# Nanobody variants against a Cytophagales helix-turn-helix type 11 domain-containing protein

Target sequence: MSKAMGGLKYFERTKYLLELIEKERTGRPRELAHKLNVSERTIYRIIEELRIHSTNEITFSEEKKSYIFK

Starting nanobody (VHH): EVQLLESGGGEVQPGGSLRLSCAASGFTVSDNFMSWYRQAPGKQREWVSTIYRDYFRVYAESVKGRFTISRDNAKNTLYLQMSSLRAEDTAVYYCAKTRSVFDGGLVIVPEYWGQGTLVTVKP

Backbone model:
Amino acid sequence: MSKAMGGLKYFERTKYLLELIEKERTGRPRELAHKLNVSERTIYRIIEELRIHSTNEITFSEEKKSYIFK
Amino acid sequence: EVQLLESGGGEVQPGGSLRLSCAASGFTVSDNFMSWYRQAPGKQREWVSTIYRDYFRVYAESVKGRFTISRDNAKNTLYLQMSSLRAEDTAVYYCAKTRSVFDGGLVIVPEYWGQGTLVTVKP
């Protein structure tokens, strides 16, 4: 039963993450994990899922210290 | 009240192209994950493609490289450009307002459906 509440939170996290990438304000993986209230391992999994499914390339920019759409 | 109205279906020869449209009302297309699904005769409805904003577009492997999802925000309308059509693409195509869920992976969950538009690719 408690899993239903977690599922609803994930809806907002996906939108939030995509907006942070678009604005180039994610921070490094550890910082992004804090922003999304997830583990750093979860960040790597989400980013890889987005890369597989996105037509826009997602890369990490050292200059911007953020994931970006290329 | 959420409403979705698909159009643009029809008959086409193999290798041909069609553009499907989905006029939306009751919500803003650009603020939501929008998806296309399809259902071939005797089969389960299957996910085809999802769009969010201008930077997130994903496709089922079976249509990747042949179909393009897009939208026109001024018209509040979702599109699916289909090319290199094959007999297995014959189906009723549905527009959907969807949500994205991360549960061990990225999952697209439909909230509302249109009535569908039939695409027939001749043998």

The site spans two helical stretches of the target, Y10 to E22 and T42 to H53, along with its S54 to N56 loop and strand residue F69. All structures and outcomes here are computed predictions, untested by experiment.

Numbering is sequential along each chain and follows no antibody scheme. Below, target residues are labelled as such, and all others belong to the binder. Each variant is made from and compared with the incumbent, the best design so far.

## CDR3 near target R45

Predicted affinity following G104->Y turns out essentially unchanged. The starting design has no reliable pose, and the new tyrosine only grazes target R45 and E49. G104 stays.

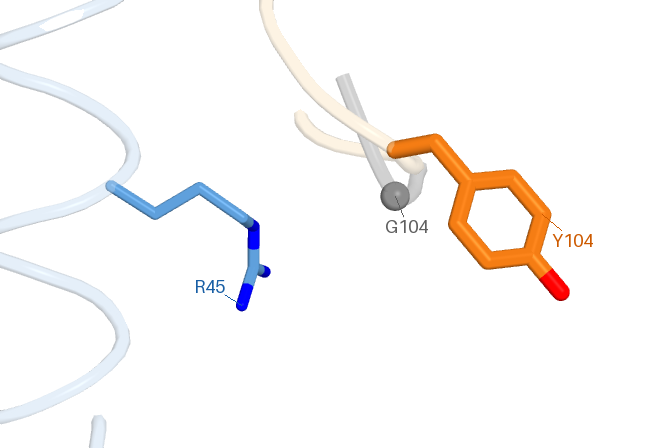
G104->Y near target R45, with the old side chain in gray, the new one in orange and target residues in blue. These views use one predicted model apiece and draw its polar contacts as dashes; the description keeps to bonds found in a majority of the models.

## CDR2 along target H53 to N56

It seems that R53->G + V58->S, when placed in the incumbent, is favorable to predicted binding. The binder now has a defined pose, in which S58 rests against target H53 and hydrogen-bonds to it, while G53 just brushes target E22. Serine offers a hydroxyl that valine lacks, and removing arginine may relieve crowding, but neither mutation can be credited alone. Both are carried forward.

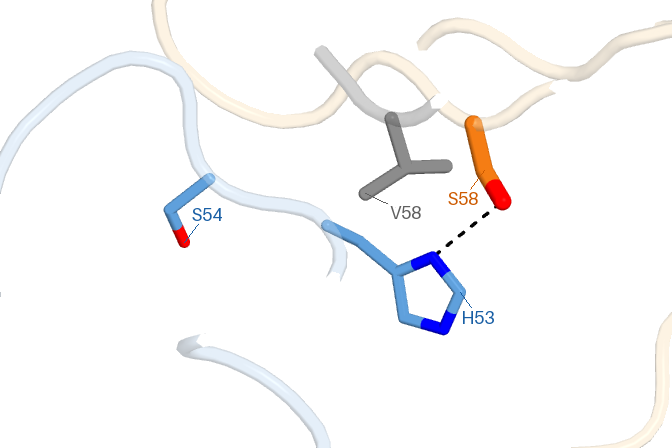
V58->S with target H53 and S54.

The R57->Q form is predicted to grip the target about as tightly. Its backbone hydrogen bond moves from target H53 to target T55, which also bonds to the glutamine side chain. Neighboring contacts rearrange in what looks like an even trade, and R57 stays.

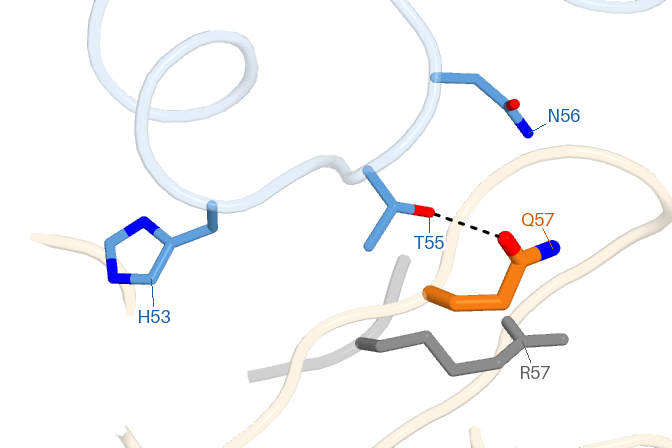
R57->Q with target H53, T55 and N56.

## The base of CDR3 and position 58 in CDR2

Computed affinity following R99->S turns out lower. Arginine lies against target E12, plausibly helped by their opposite charges, whereas the short serine makes no lasting contact. A new contact between F33 and target T14 does not compensate.

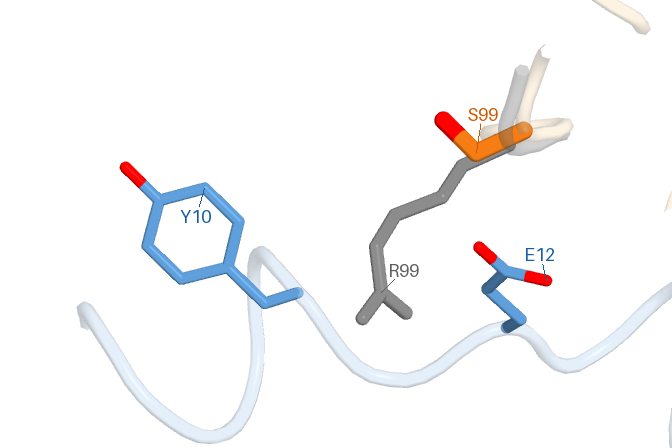
R99->S with target Y10 and E12.

S58->T appears highly unfavorable to modelled binding. Where serine bonds to target H53, the threonine variant cannot be placed with confidence. Since the hydroxyl is retained, the added methyl branch may be what fits poorly.

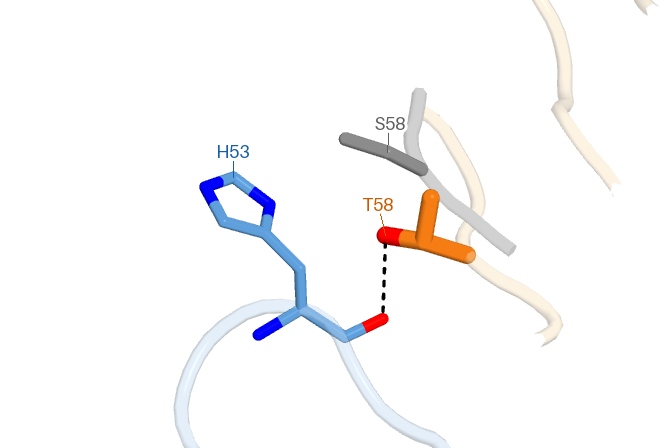
S58->T with target H53.

The T98->Q form is expected to grip far less tightly. No reliable pose remains, although T98 has no steady target contact to lose. The contacts do not explain this, but a longer side chain might disturb the base of CDR3.

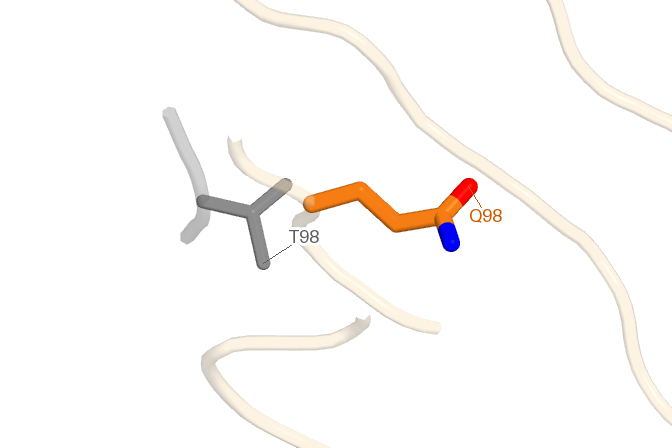
T98->Q, with no target residue close enough to draw.

## CDR2 opposite target E22

Predicted affinity following D54->K turns out higher. Aspartate puts a negative charge near target E22, while lysine lies against that glutamate, so relief of repulsion is a likely cause. Y52 also gains contact with target E19, and Y55 shifts its backbone hydrogen bond from target T55 to target N56. K54 joins the incumbent.

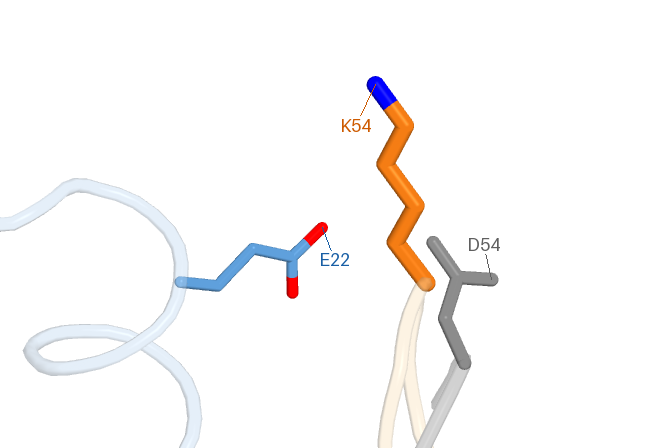
D54->K with target E22.

## CDR3 across the helices

G105->Y seems favorable to computed binding. Glycine hardly reaches target E49, but tyrosine offers a broad ring that lies against it. This apparently outweighs the lost contact between F56 and target L50, and Y105 is kept.

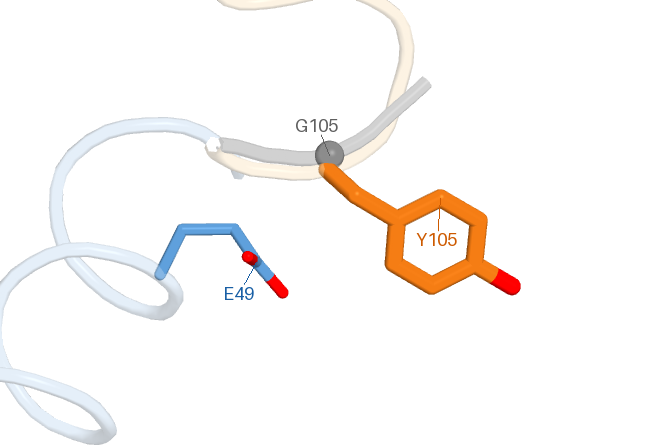
G105->Y with target E49.

The S100->V form is predicted to grip more tightly. Both residues touch target T14, but V100 adds a backbone hydrogen bond to it. Elsewhere, F33 meets target T14, F102 reaches target T42, and the G104 backbone bonds to target R45. The branched valine may settle the whole loop, and it is carried forward.

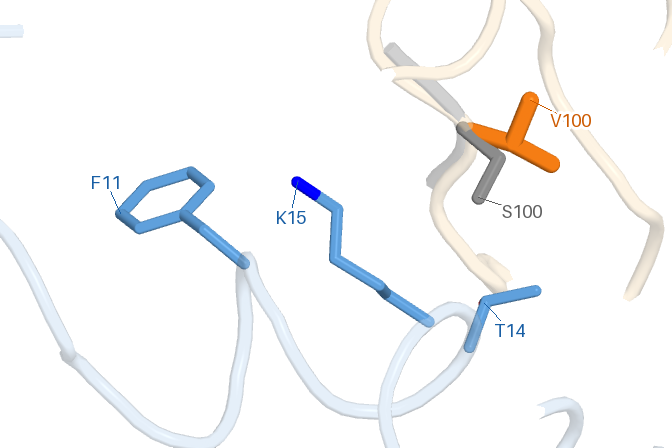
S100->V with target F11, T14 and K15.

## CDR2 and CDR3 along target R45 to S54

Modelled affinity following S58->E turns out far lower. Serine now hydrogen-bonds to both the side chain and the backbone of target H53. Glutamate loses both bonds and reaches the backbone of target S54 instead, while F56 loses contact with that residue. The longer side chain probably displaces its neighbors.

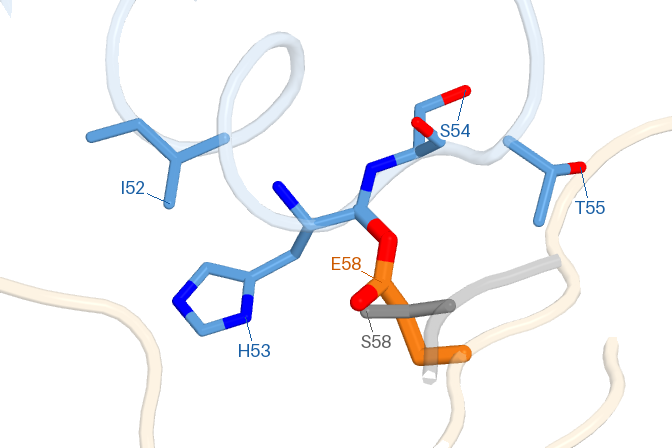
S58->E with target I52, H53, S54 and T55.

G104->Q appears inconsequential for predicted binding. The backbone hydrogen bond to target R45 gives way to glancing contacts with target R45 and E49, suggesting that this bond contributes little. The incumbent keeps glycine.

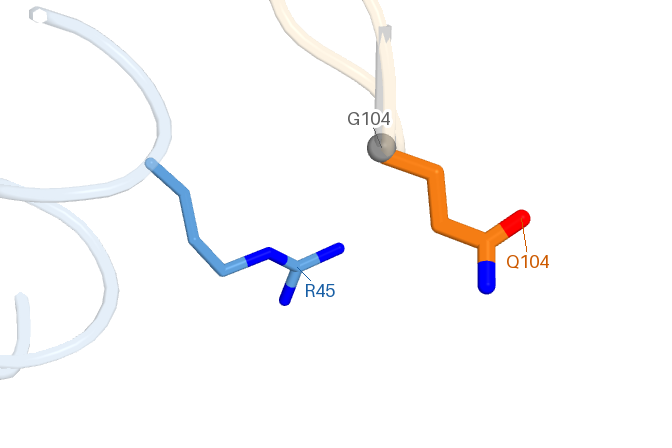
G104->Q with target R45.

## The loops around target F11, L18 and E22

The F56->W form is expected to grip less tightly. Tryptophan keeps phenylalanine's contacts with target L18, H53 and S54, adds target L50 and F69, and hydrogen-bonds to the backbone of target L50. However, Y55 and G104 lose their backbone bonds to the target. The larger ring may gain its contacts at the expense of the surrounding fit.

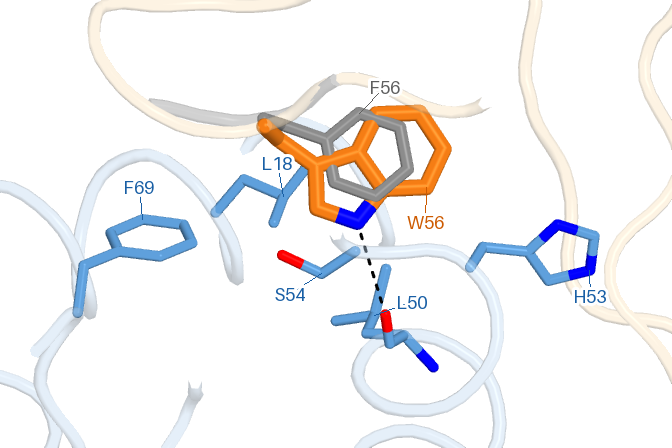
F56->W with target L18, L50, H53, S54 and F69.

Computed affinity following K54->D + F56->P turns out far lower. The binder no longer has a dependable pose. Aspartate restores a negative charge at the position facing target E22, while proline removes the aromatic ring and constrains the backbone. Either could hurt, and this variant does not separate them.

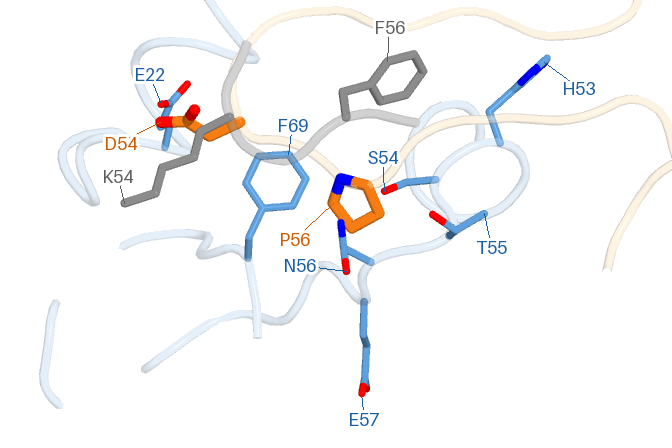
K54->D + F56->P laid onto the incumbent's pose, with target E22, H53 to E57, and F69.

It seems that Y52->G + V101->T is unfavorable to predicted binding. Y52 lies across target K15, L18 and E19 and hydrogen-bonds to the last, whereas glycine only skims target E22. T101 keeps valine's contact with target F11 and adds target Y10. Loss of the tyrosine is the more visible change, but neither mutation is tested alone.

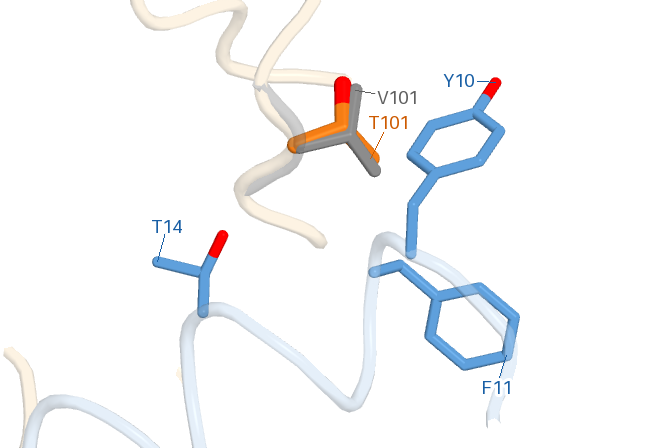
V101->T with target Y10, F11 and T14.

The F56->L form is predicted to grip far less tightly. Leucine still touches target L18 and H53 but misses target S54, and F33, Y52 and K54 each lose a contact on the target's T14 to E22 stretch. Taken with the tryptophan result, this suggests that size and shape matter here as well as hydrophobicity.

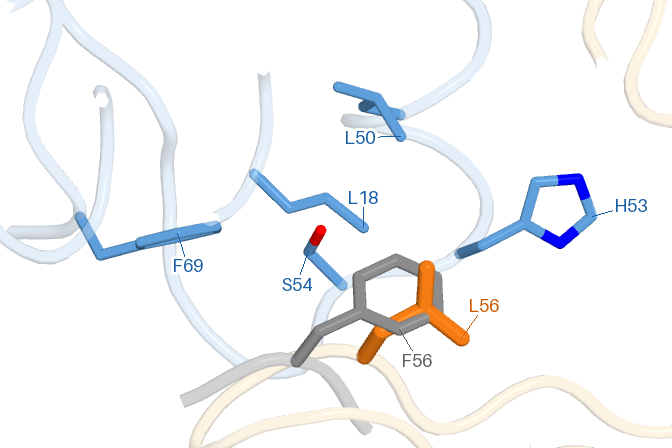
F56->L with target L18, L50, H53, S54 and F69.

## The target helix from T42 to H53

Modelled affinity following F102->V turns out about the same. Phenylalanine spans target T42, R45, I46 and E49, while valine covers only the last two. A smaller hydrophobic group apparently suffices, though F102 stays.

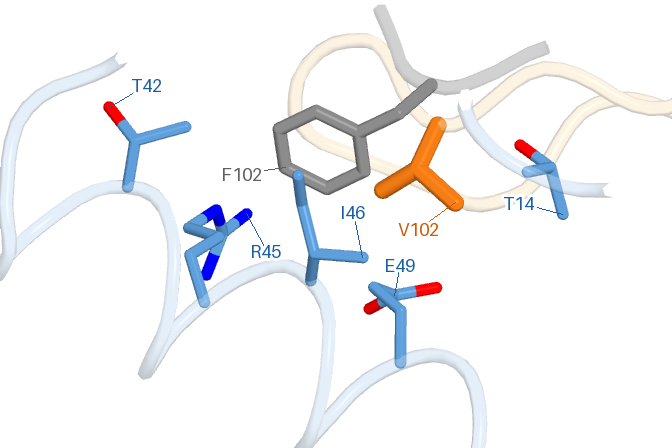
F102->V with target T14, T42, R45, I46 and E49.

S58->Q seems strongly unfavorable to computed binding. Glutamine touches target H53 but makes neither of serine's hydrogen bonds, and K54, Y55 and F56 each lose an interaction. As glutamine is neutral, charge alone cannot explain this position's sensitivity.

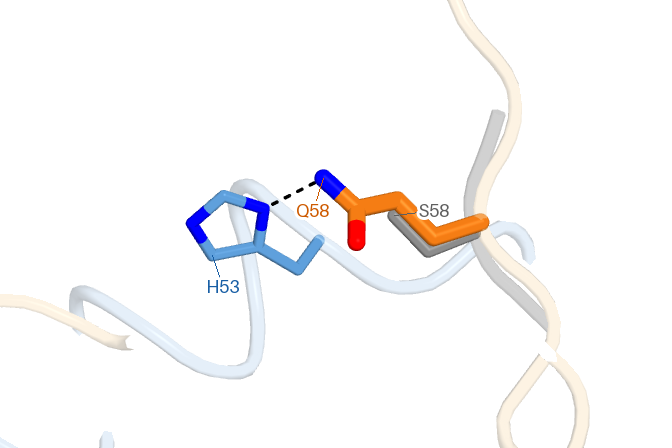
S58->Q with target H53.

The S58->D form is expected to grip far less tightly. Aspartate keeps a hydrogen bond to the side chain of target H53 but loses the one to its backbone, and R57 loses its backbone pairing with target T55. Even a short polar replacement appears to shift CDR2.

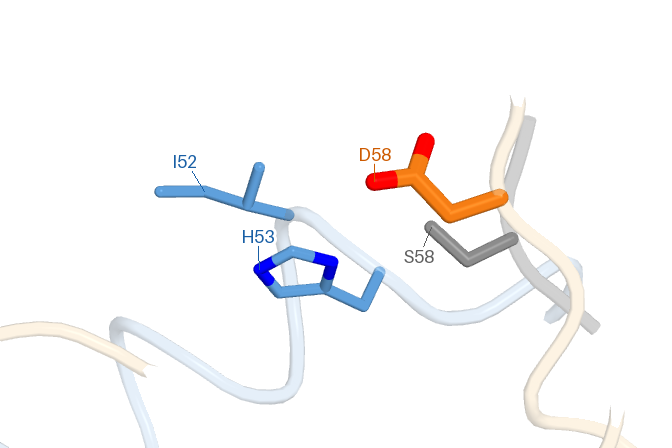
S58->D with target I52 and H53.

## CDR1 over target T14 to L18

Predicted affinity following F33->N turns out lower. The ring covers target T14, K15 and L18, whereas the smaller, polar asparagine holds no steady contact and probably leaves that surface less well covered. V100 and G104 also lose their backbone bonds to the target, and new contacts from F56 and F102 do not make up the difference.

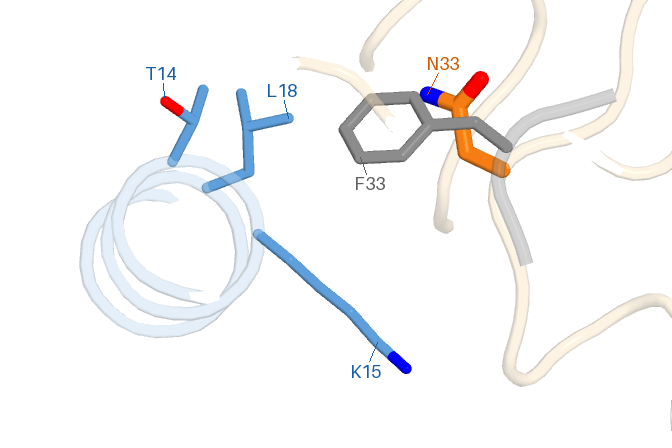
F33->N with target T14, K15 and L18.

## The whole interface

The best design carries R53->G + D54->K + V58->S + S100->V + G105->Y. It is predicted to bind far better than the start, with a confidently modelled interface.

Final sequence: EVQLLESGGGEVQPGGSLRLSCAASGFTVSDNFMSWYRQAPGKQREWVSTIYGKYFRSYAESVKGRFTISRDNAKNTLYLQMSSLRAEDTAVYYCAKTRVVFDGYLVIVPEYWGQGTLVTVKP

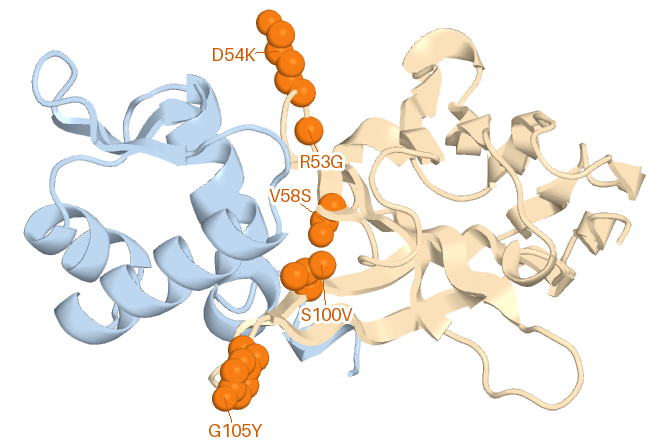
The final complex, with the target in pale blue, the binder in pale orange and side chains that differ from the start as orange spheres.

The predictions favor a closely fitted CDR2. Position 58 prefers serine, which bonds to both the side chain and backbone of target H53, while threonine, aspartate, glutamate and glutamine all fare far worse. Position 56 prefers phenylalanine against target L18, H53 and S54, ahead of tryptophan or leucine. Opposite target E22, lysine at 54 is favored over aspartate. Aromatic rings at CDR1 position 33 and, less certainly, at 52 suit the surface around target K15 and L18.

In CDR3, the predictions favor arginine at 99 beside target E12, valine at 100 against target T14, and tyrosine at 105, although its contact with target E49 is not evident in the final model. L106 lies on target E49, L50 and H53 but is untested. Positions 102 and 104 tolerate the replacements tried. The changes to avoid are enlarging residue 58, putting an acid at 54, replacing F33 or F56, shortening R99, and placing glutamine at 98, a position that matters even without steady contact with the target.